# Minibinder variants against molybdopterin adenylyltransferase

The starting design was an 83-residue minibinder with two helices and two strands, modelled against molybdopterin adenylyltransferase from Actinomycetes. Its helices lay across a helical face of the target, and its second strand paired with a target strand through backbone hydrogen bonds.

Target sequence: MVTSHVVTASDRPSAGRAEDRSGPLLAEWLAGRGHTVERVVVPDGEPVAQAVRRAVEAGAELVLTTGGTGVTPRDRTPEVVAPLLCVEIPGIIEQVRAVGAAKGVAGAPLTRGVAGLVEGEHGRTVVITLPGSTGGVRDAIGVLDPLLDHLLDQVRGGDH

Starting binder: RLTPEEAERLLAEFDRLFEEFLRIYEENPPETGPRKERREDVGDEEDEEYVESVGPSPPETRRAFHRWLRFQQEFHRLFLASQ

Here is the predicted structure of the unmutated complex.
């Protein structure tokens, strides 16, 4: 049983929960794969890193964040998550950008996500920061769906 | 091999299936247990957070999602191969 957390970065968490369409999409995807899913909505910035740390402490094998990866002043998810990573997997984010660009999404080069592993007491957790838009999340699901089981298997083998 | 016209039709169908899934999902959300986690020992201006456990979606929602996902995988293969 895989436990996963979906973290939405929003500048107004109480309103963001109701307006968040990307978090539910990620949660539905992961639940359909048989994961136990927790959704968390937190403010932009350091609270995103805290949510990632709490998911790692809770034994999550996967954390997906959505939001905070653009270039506005509030977009700080990459900056607060990247220091947590013990291993980077930049190809995941690169592929998501490539898919968006191939579809003609002009903003695809502006996406600043990070992906990698965070070491915790229960093993390593895969952490991937994703765009806040439903279009970006759709692209990420397409990239991740064929590789996610292989990735998680590798991480589990590395924990032993 | 995709013509530009074929590619445009596939993109339109991709968007249609996704919007269909979203509509069904919003009308039939999965069961969740509302779990609002506030640090009760904190009385300052710290931001609130909300935590929810997500249960399985109803079958019609899952079928709509899987229809979109399968199309996404096929589109990805066909579209990129035509480059």
């Amino acid at each position: 049983m895989v436990t996963s957390h979906v973290v939405t970065a929003s500048d107004r968490p109480s309103a963001g929960r109701a307006e968040d369409r990307s978090g539910p999409l990620l949660a539905e995807w992961l639940a359909g794969r048989g994961h136990t899913v927790e959704r968390v909505v937190v403010p932009d910035g350091e609270p995103v890193a805290q949510a990632v740390r709490r998911a790692v402490e809770a034994g999550a094998e996967l954390v997906l964040t959505t939001g905070g990866t653009g270039v506005t002043p509030r977009d700080r998810t990459p900056e607060v998550v990247a220091p947590l990573l013990c291993v980077e997997i930049p190809g995941i984010i690169e592929q998501v950008r490539a898919v968006g660009a191939a579809k003609g999404v002009a903003g695809a080069p502006l996406t600043r996500g990070v992906a990698g592993l965070v070491e915790g007491e229960h093993g390593r957790t895969v952490v991937i920061t994703l765009p806040g838009s439903t279009g970006g999340v759709r692209d990420a699901i397409g990239v991740l769906d064929p590789l996610l089981d292989h990735l998680l298997d590798q991480v589990r083998g590395g924990d032993h | 091999r995709l013509t530009p016209e074929e590619a445009e039709r596939l993109l339109a169908e991709f968007d249609r299936l996704f919007e269909e899934f979203l509509r069904i999902y919003e009308e039939n959300p999965p069961e969740t247990g509302p779990r609002k986690e506030r640090r009760e020992d904190v009385g300052d201006e710290e931001d609130e957070e909300y935590v929810e456990s997500v249960g399985p979606s109803p079958p019609e929602t899952r079928r709509a999602f899987h229809r979109w996902l399968r199309f996404q995988q096929e589109f990805h293969r066909l579209f990129l191969a035509s480059q």

All structures and outcomes here were computed from predicted interfaces, not measured. Each variant was built on the running best and compared with it. Replacements were always in the binder, and target residues are identified as such.

Variant 1. Glu48Lys made no appreciable difference in silico. This second-strand glutamate only brushed target Pro13, Ser14 and Val41, and lysine was similarly peripheral, which probably explains why reversing the charge mattered so little.

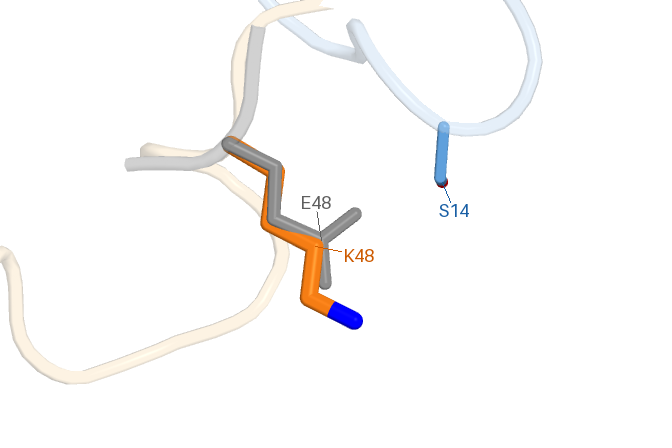
Glu48Lys beside target Ser14, with the old side chain in gray, the new one in orange and the target in blue. Here and below, any dashes link polar atoms that lie close in one sampled model; the text counts only contacts that most of the models share.

Variant 2. Asp15Ser was a predicted loss. The aspartate, in the first helix, had formed a salt bridge with target Arg138, whereas serine could not be placed reliably. Removing the charge pair was a plausible cause.

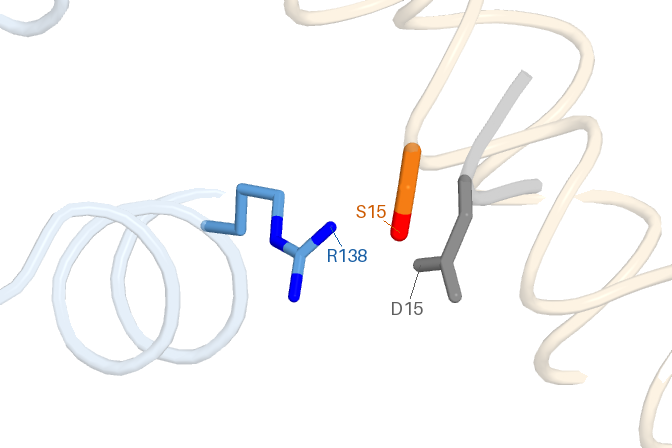
Asp15Ser with target Arg138.

Variant 3. Glu49Val/Phe75Met produced a large predicted gain and became the running best. On the second strand, Val49 gave up glutamate's salt bridge to target Arg54 but stayed against target Val42. On the second helix, Met75 only grazed target Lys103, where phenylalanine had rested. That helix gained contacts with target Ala98, Asp139 and Ile141, while the first helix lost salt bridges to target Arg21 and Arg138. Valine may have suited the strand and its nonpolar neighbor better, but neither replacement was tested alone.

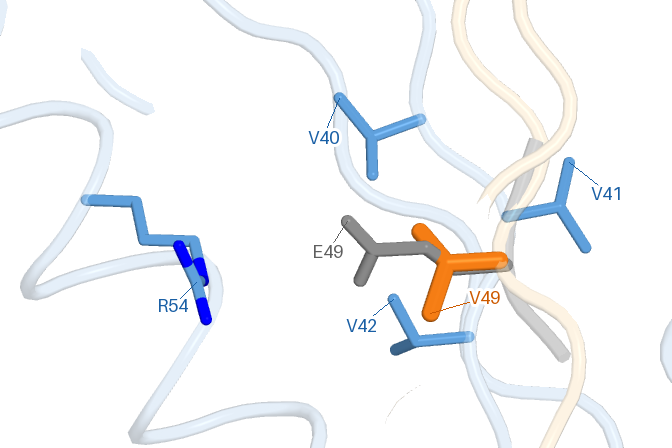
Glu49Val among target Val40, Val41, Val42 and Arg54.

Variant 4. Tyr50Met was strongly disfavored by the calculation. The second-strand tyrosine had touched target Pro13, Ser14, Arg17 and Val41, sharing a backbone hydrogen bond with the last. Methionine instead made only a backbone hydrogen bond to target Arg17, and binder Val49 lost its contact with target Val42. The aromatic ring may have helped keep the paired strands seated.

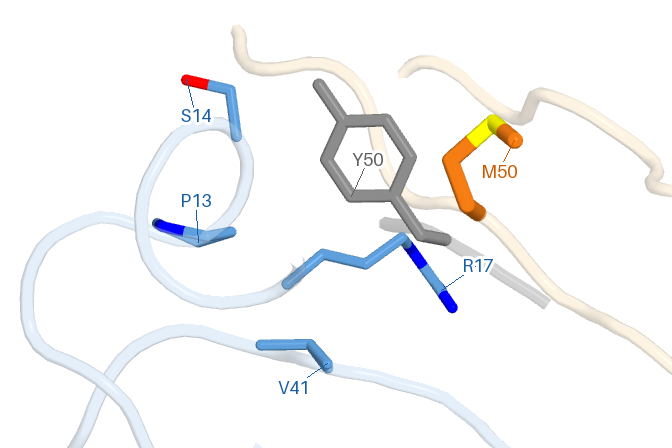
Tyr50Met with target Pro13, Ser14, Arg17 and Val41.

Variant 5. Tyr25Met/Val42Asn was predicted to bind far worse. In the first helix, position 25 exchanged its contact with target Glu28 for target Pro24 and Leu25. In the first strand, valine had lain against target Pro47 and Gln50, but asparagine found no lasting partner. Losing that nonpolar contact could have been costly, although the two effects could not be separated.

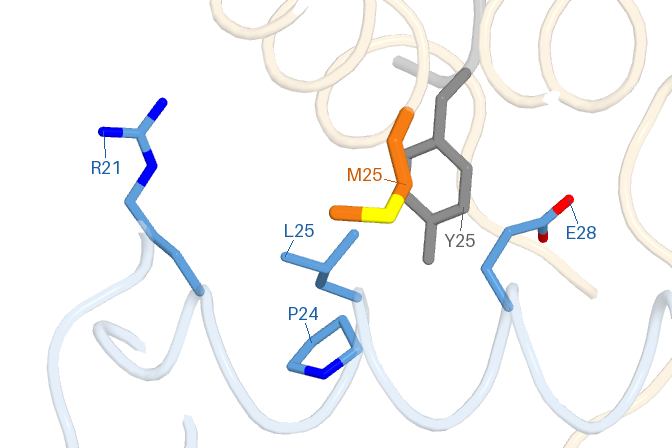
Tyr25Met near target Arg21, Pro24, Leu25 and Glu28.

Variant 6. Ser57Asn underperformed by a wide margin in silico. Both residues hydrogen-bonded to target Glu28 from the loop after the second strand, and asparagine also pressed against it. However, binder Val54 lost its packing with target Val37, and the second helix lost contact with target Ala98 and Ile141. The larger side chain perhaps disturbed the surrounding fit.

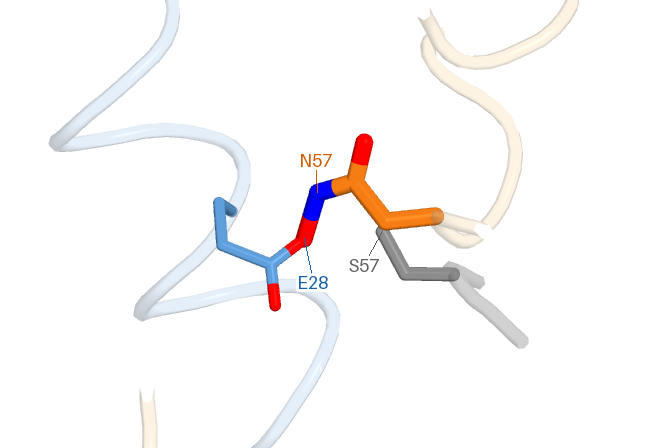
Ser57Asn beside target Glu28.

Variant 7. Leu22Trp was favored by the calculation and carried forward. Leucine had made no consistent contact from the first helix, whereas tryptophan reached target Arg21. Salt bridges also returned between binder Asp15 and target Arg138, and between binder Glu19 and target Arg21. An indole offers a broad face to an arginine, and here it may have steadied the helix.

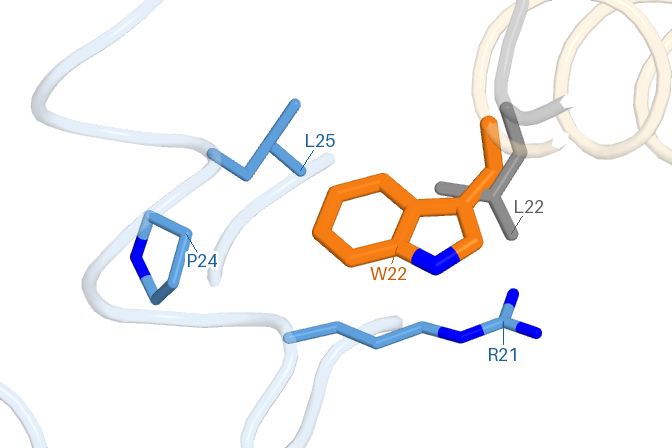
Leu22Trp with target Arg21, Pro24 and Leu25.

Variant 8. Gln73Arg left predicted binding about level and was not kept. A hydrogen bond from the second helix to target Asp145 became a salt bridge. Either polar partner apparently served that carboxylate adequately.

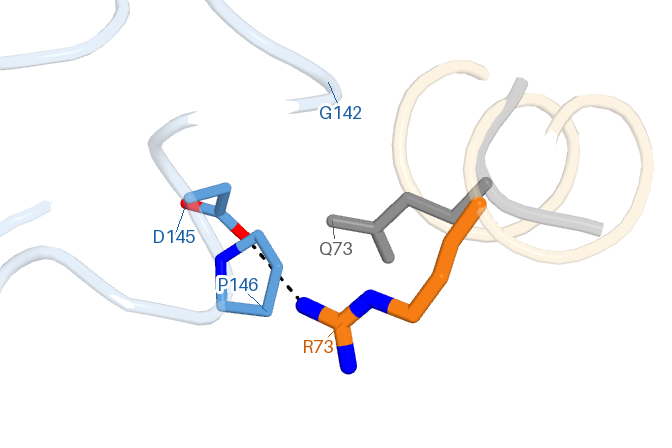
Gln73Arg near target Gly142, Asp145 and Pro146.

Variant 9. With Phe65Tyr, the design was predicted to bind worse. The second-helix phenylalanine had nestled among target Leu25, Glu28 and Trp29, and tyrosine retained only Trp29. Its added hydroxyl probably fitted poorly in this largely nonpolar spot.

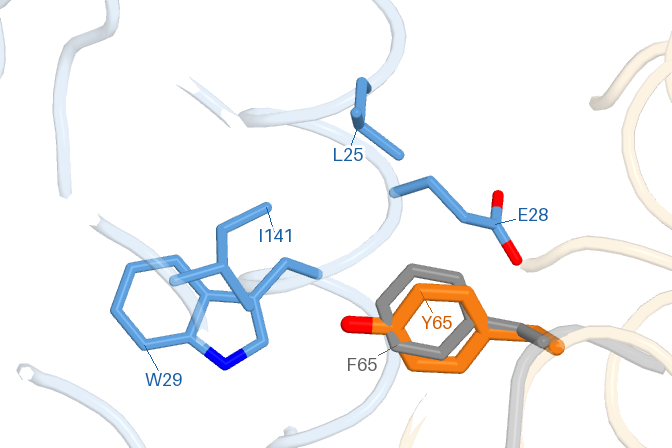
Phe65Tyr among target Leu25, Glu28, Trp29 and Ile141.

Variant 10. Glu52Tyr/Leu80Arg was neutral in the calculation, so the running best stood. On the second strand, Tyr52 preserved the backbone pairing with target Arg39 and replaced the salt bridge to it with packing and a hydrogen bond. On the second helix, Arg80 lost leucine's contact with target Val99. The effects may have been small or may have cancelled.

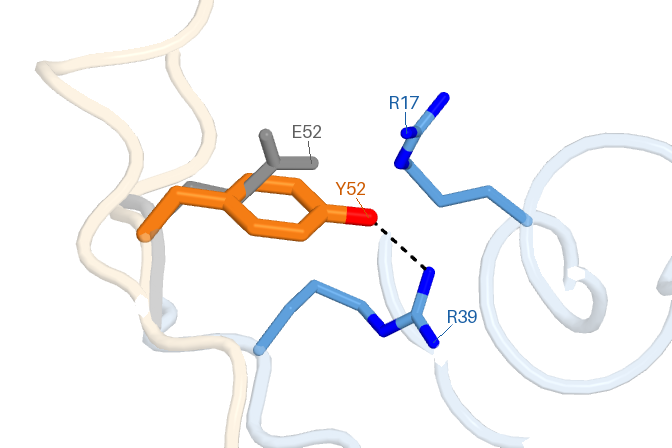
Glu52Tyr with target Arg17 and Arg39.

Variant 11. Phe14Leu/Arg62Met roughly tied the running best in silico and was set aside. In the first helix, phenylalanine had leaned on target Arg138, while leucine only skimmed target Lys103 and Arg138. In the second helix, Met62 kept arginine's contact with target Gly32 and added target Glu28, possibly offsetting the smaller residue at position 14.

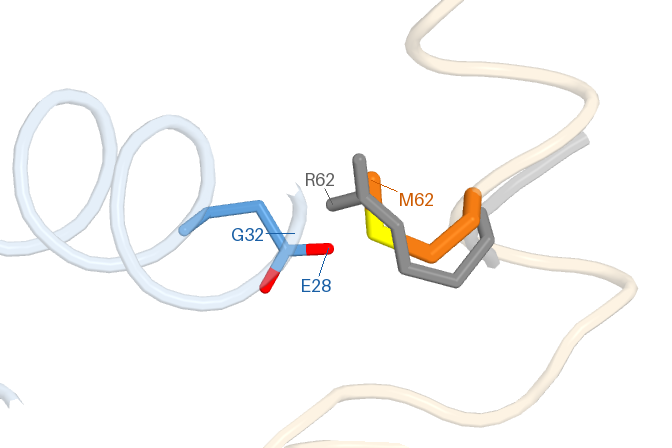
Arg62Met beside target Glu28 and Gly32.

Variant 12. Ser53Arg/Phe79Asp brought a large predicted loss. At the end of the second strand, serine's hydrogen bond to target Glu38 gave way to glancing contacts with target Thr36, Val37 and Glu38. Late in the second helix, phenylalanine had covered target Ala102 and Lys103, and aspartate held neither. Either replacement could have contributed.

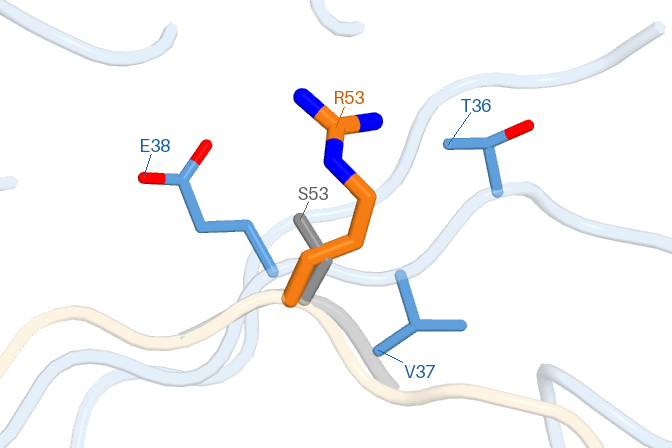
Ser53Arg with target Thr36, Val37 and Glu38.

Variant 13. Phe79Asn was heavily disfavored by the calculation. The ring's contacts with target Ala102 and Lys103 disappeared, and nearby binder His76 lost touch with target Val99. A small polar residue presumably could not cover the alanine methyl group and the lysine's hydrocarbon stem as the ring had.

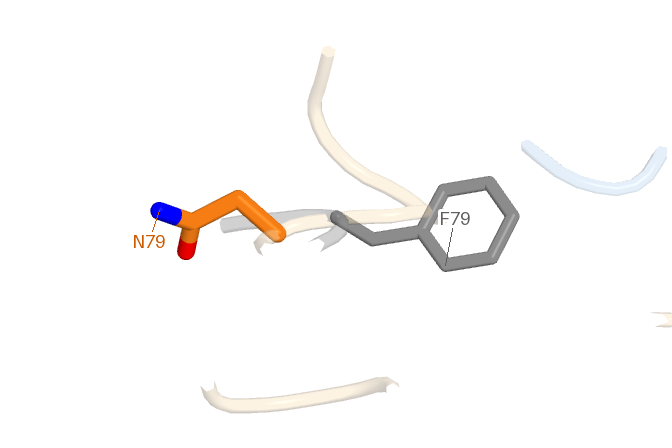
Phe79Asn, with the old binder overlaid on the new pose and no target residue close enough to draw.

Variant 14. Val42Phe/Tyr50Trp gave essentially no predicted change and was not retained. Like valine, the first-strand phenylalanine met target Pro43 and Pro47. Trp50 kept the packing and backbone hydrogen bond with target Val41 while trading target Arg17 for Arg39. Set beside the methionine result, this suggested that another aromatic residue could do the work of Tyr50.

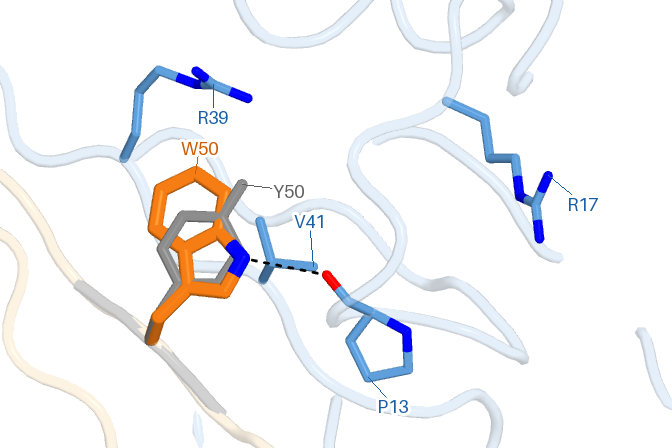
Tyr50Trp among target Pro13, Arg17, Arg39 and Val41.

Variant 15. Glu40Leu performed on a par with the running best in silico and did not displace it. This first-strand position surrendered a salt bridge to target Arg54 for nonpolar contact with target Pro43 and Pro47, seemingly an even exchange.

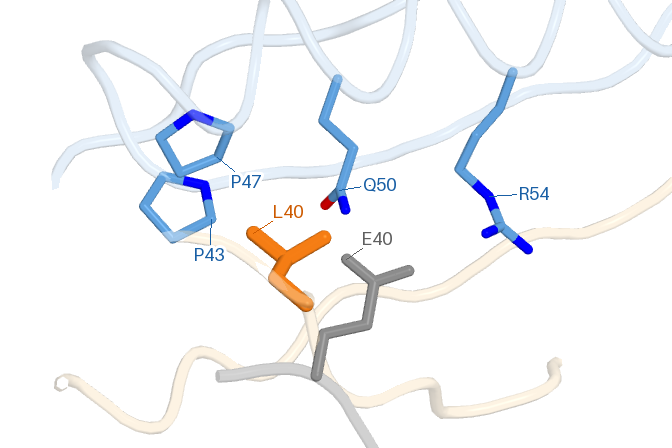
Glu40Leu with target Pro43, Pro47, Gln50 and Arg54.

Variant 16. Phe79Asp, this time alone, was predicted to bind much worse. Contact with target Ala102 and Lys103 vanished again, and the carboxylate formed no stable pair with the lysine. This replacement was therefore enough for a large predicted loss, leaving the separate effect of Ser53Arg unknown.

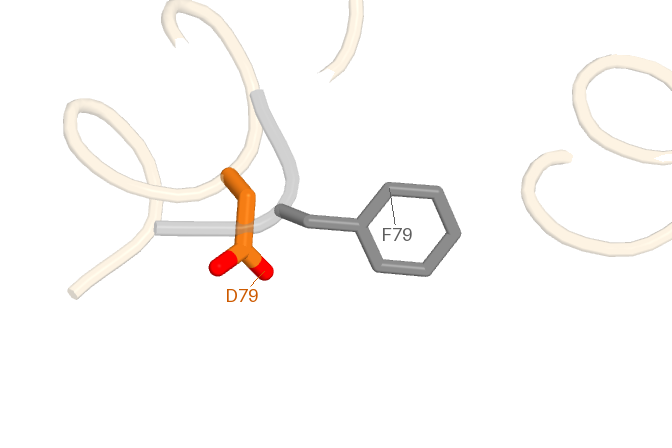
Phe79Asp, with the old binder superimposed on the new pose and no target residue within drawing range.

Variant 17. Asp47Val outperformed the running best in silico and took its place. Aspartate had lacked a regular partner, whereas valine reached from the second strand to target Pro43 and Pro47. Binder Val42 also gained contacts with target Glu46 and Gln50. A nonpolar, strand-favoring residue probably suited the proline rings better than a carboxylate did.

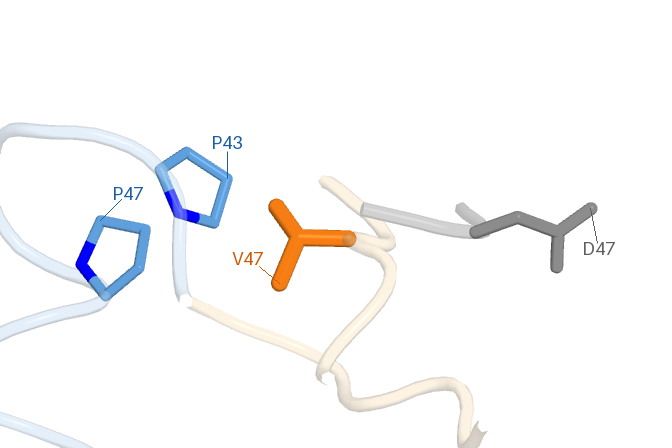
Asp47Val with target Pro43 and Pro47, the old binder overlaid on the new pose.

The best design overall was variant 17, which carried Leu22Trp/Asp47Val/Glu49Val/Phe75Met. It was predicted to bind far better than the starting design, and its interface was modelled with confidence.

Final binder: RLTPEEAERLLAEFDRLFEEFWRIYEENPPETGPRKERREDVGDEEVEVYVESVGPSPPETRRAFHRWLRFQQEMHRLFLASQ

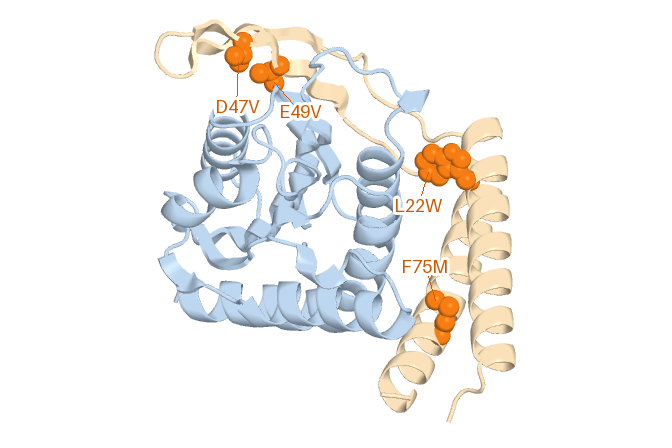
The final complex, with the target in pale blue, the binder in pale orange and side chains that differ from the start as orange spheres.

## What the predictions favored

Along the target strand, the predictions favored backbone pairing of binder Tyr50, Glu52 and Val54 with target Val41, Arg39 and Val37, supported by nonpolar side chains. Position 50 appeared to need an aromatic ring. Valine at 47 and a hydrophobic residue at 42 suited the patch around target Pro43 and Pro47. Val49 was favored too, though only tested together with Met75.

On the helical face, the calculation preferred aromatic residues: Trp22 against target Arg21, Phe65 among target Leu25, Glu28 and Trp29, and Phe79 over target Ala102 and Lys103. In the loop, it preferred a small hydrogen-bonding serine at 57 beside target Glu28.

The replacements to avoid on this evidence were small polar or acidic residues at 79, methionine at 50 and asparagine at 57, along with the pair Tyr25Met/Val42Asn. Tyrosine at 65 and serine in place of Asp15 carried smaller but clear predicted costs. Charge changes at 40, 48 and 73 did little, and both single replacements that improved predicted binding put a hydrophobic side chain against the target where consistent contact had been missing.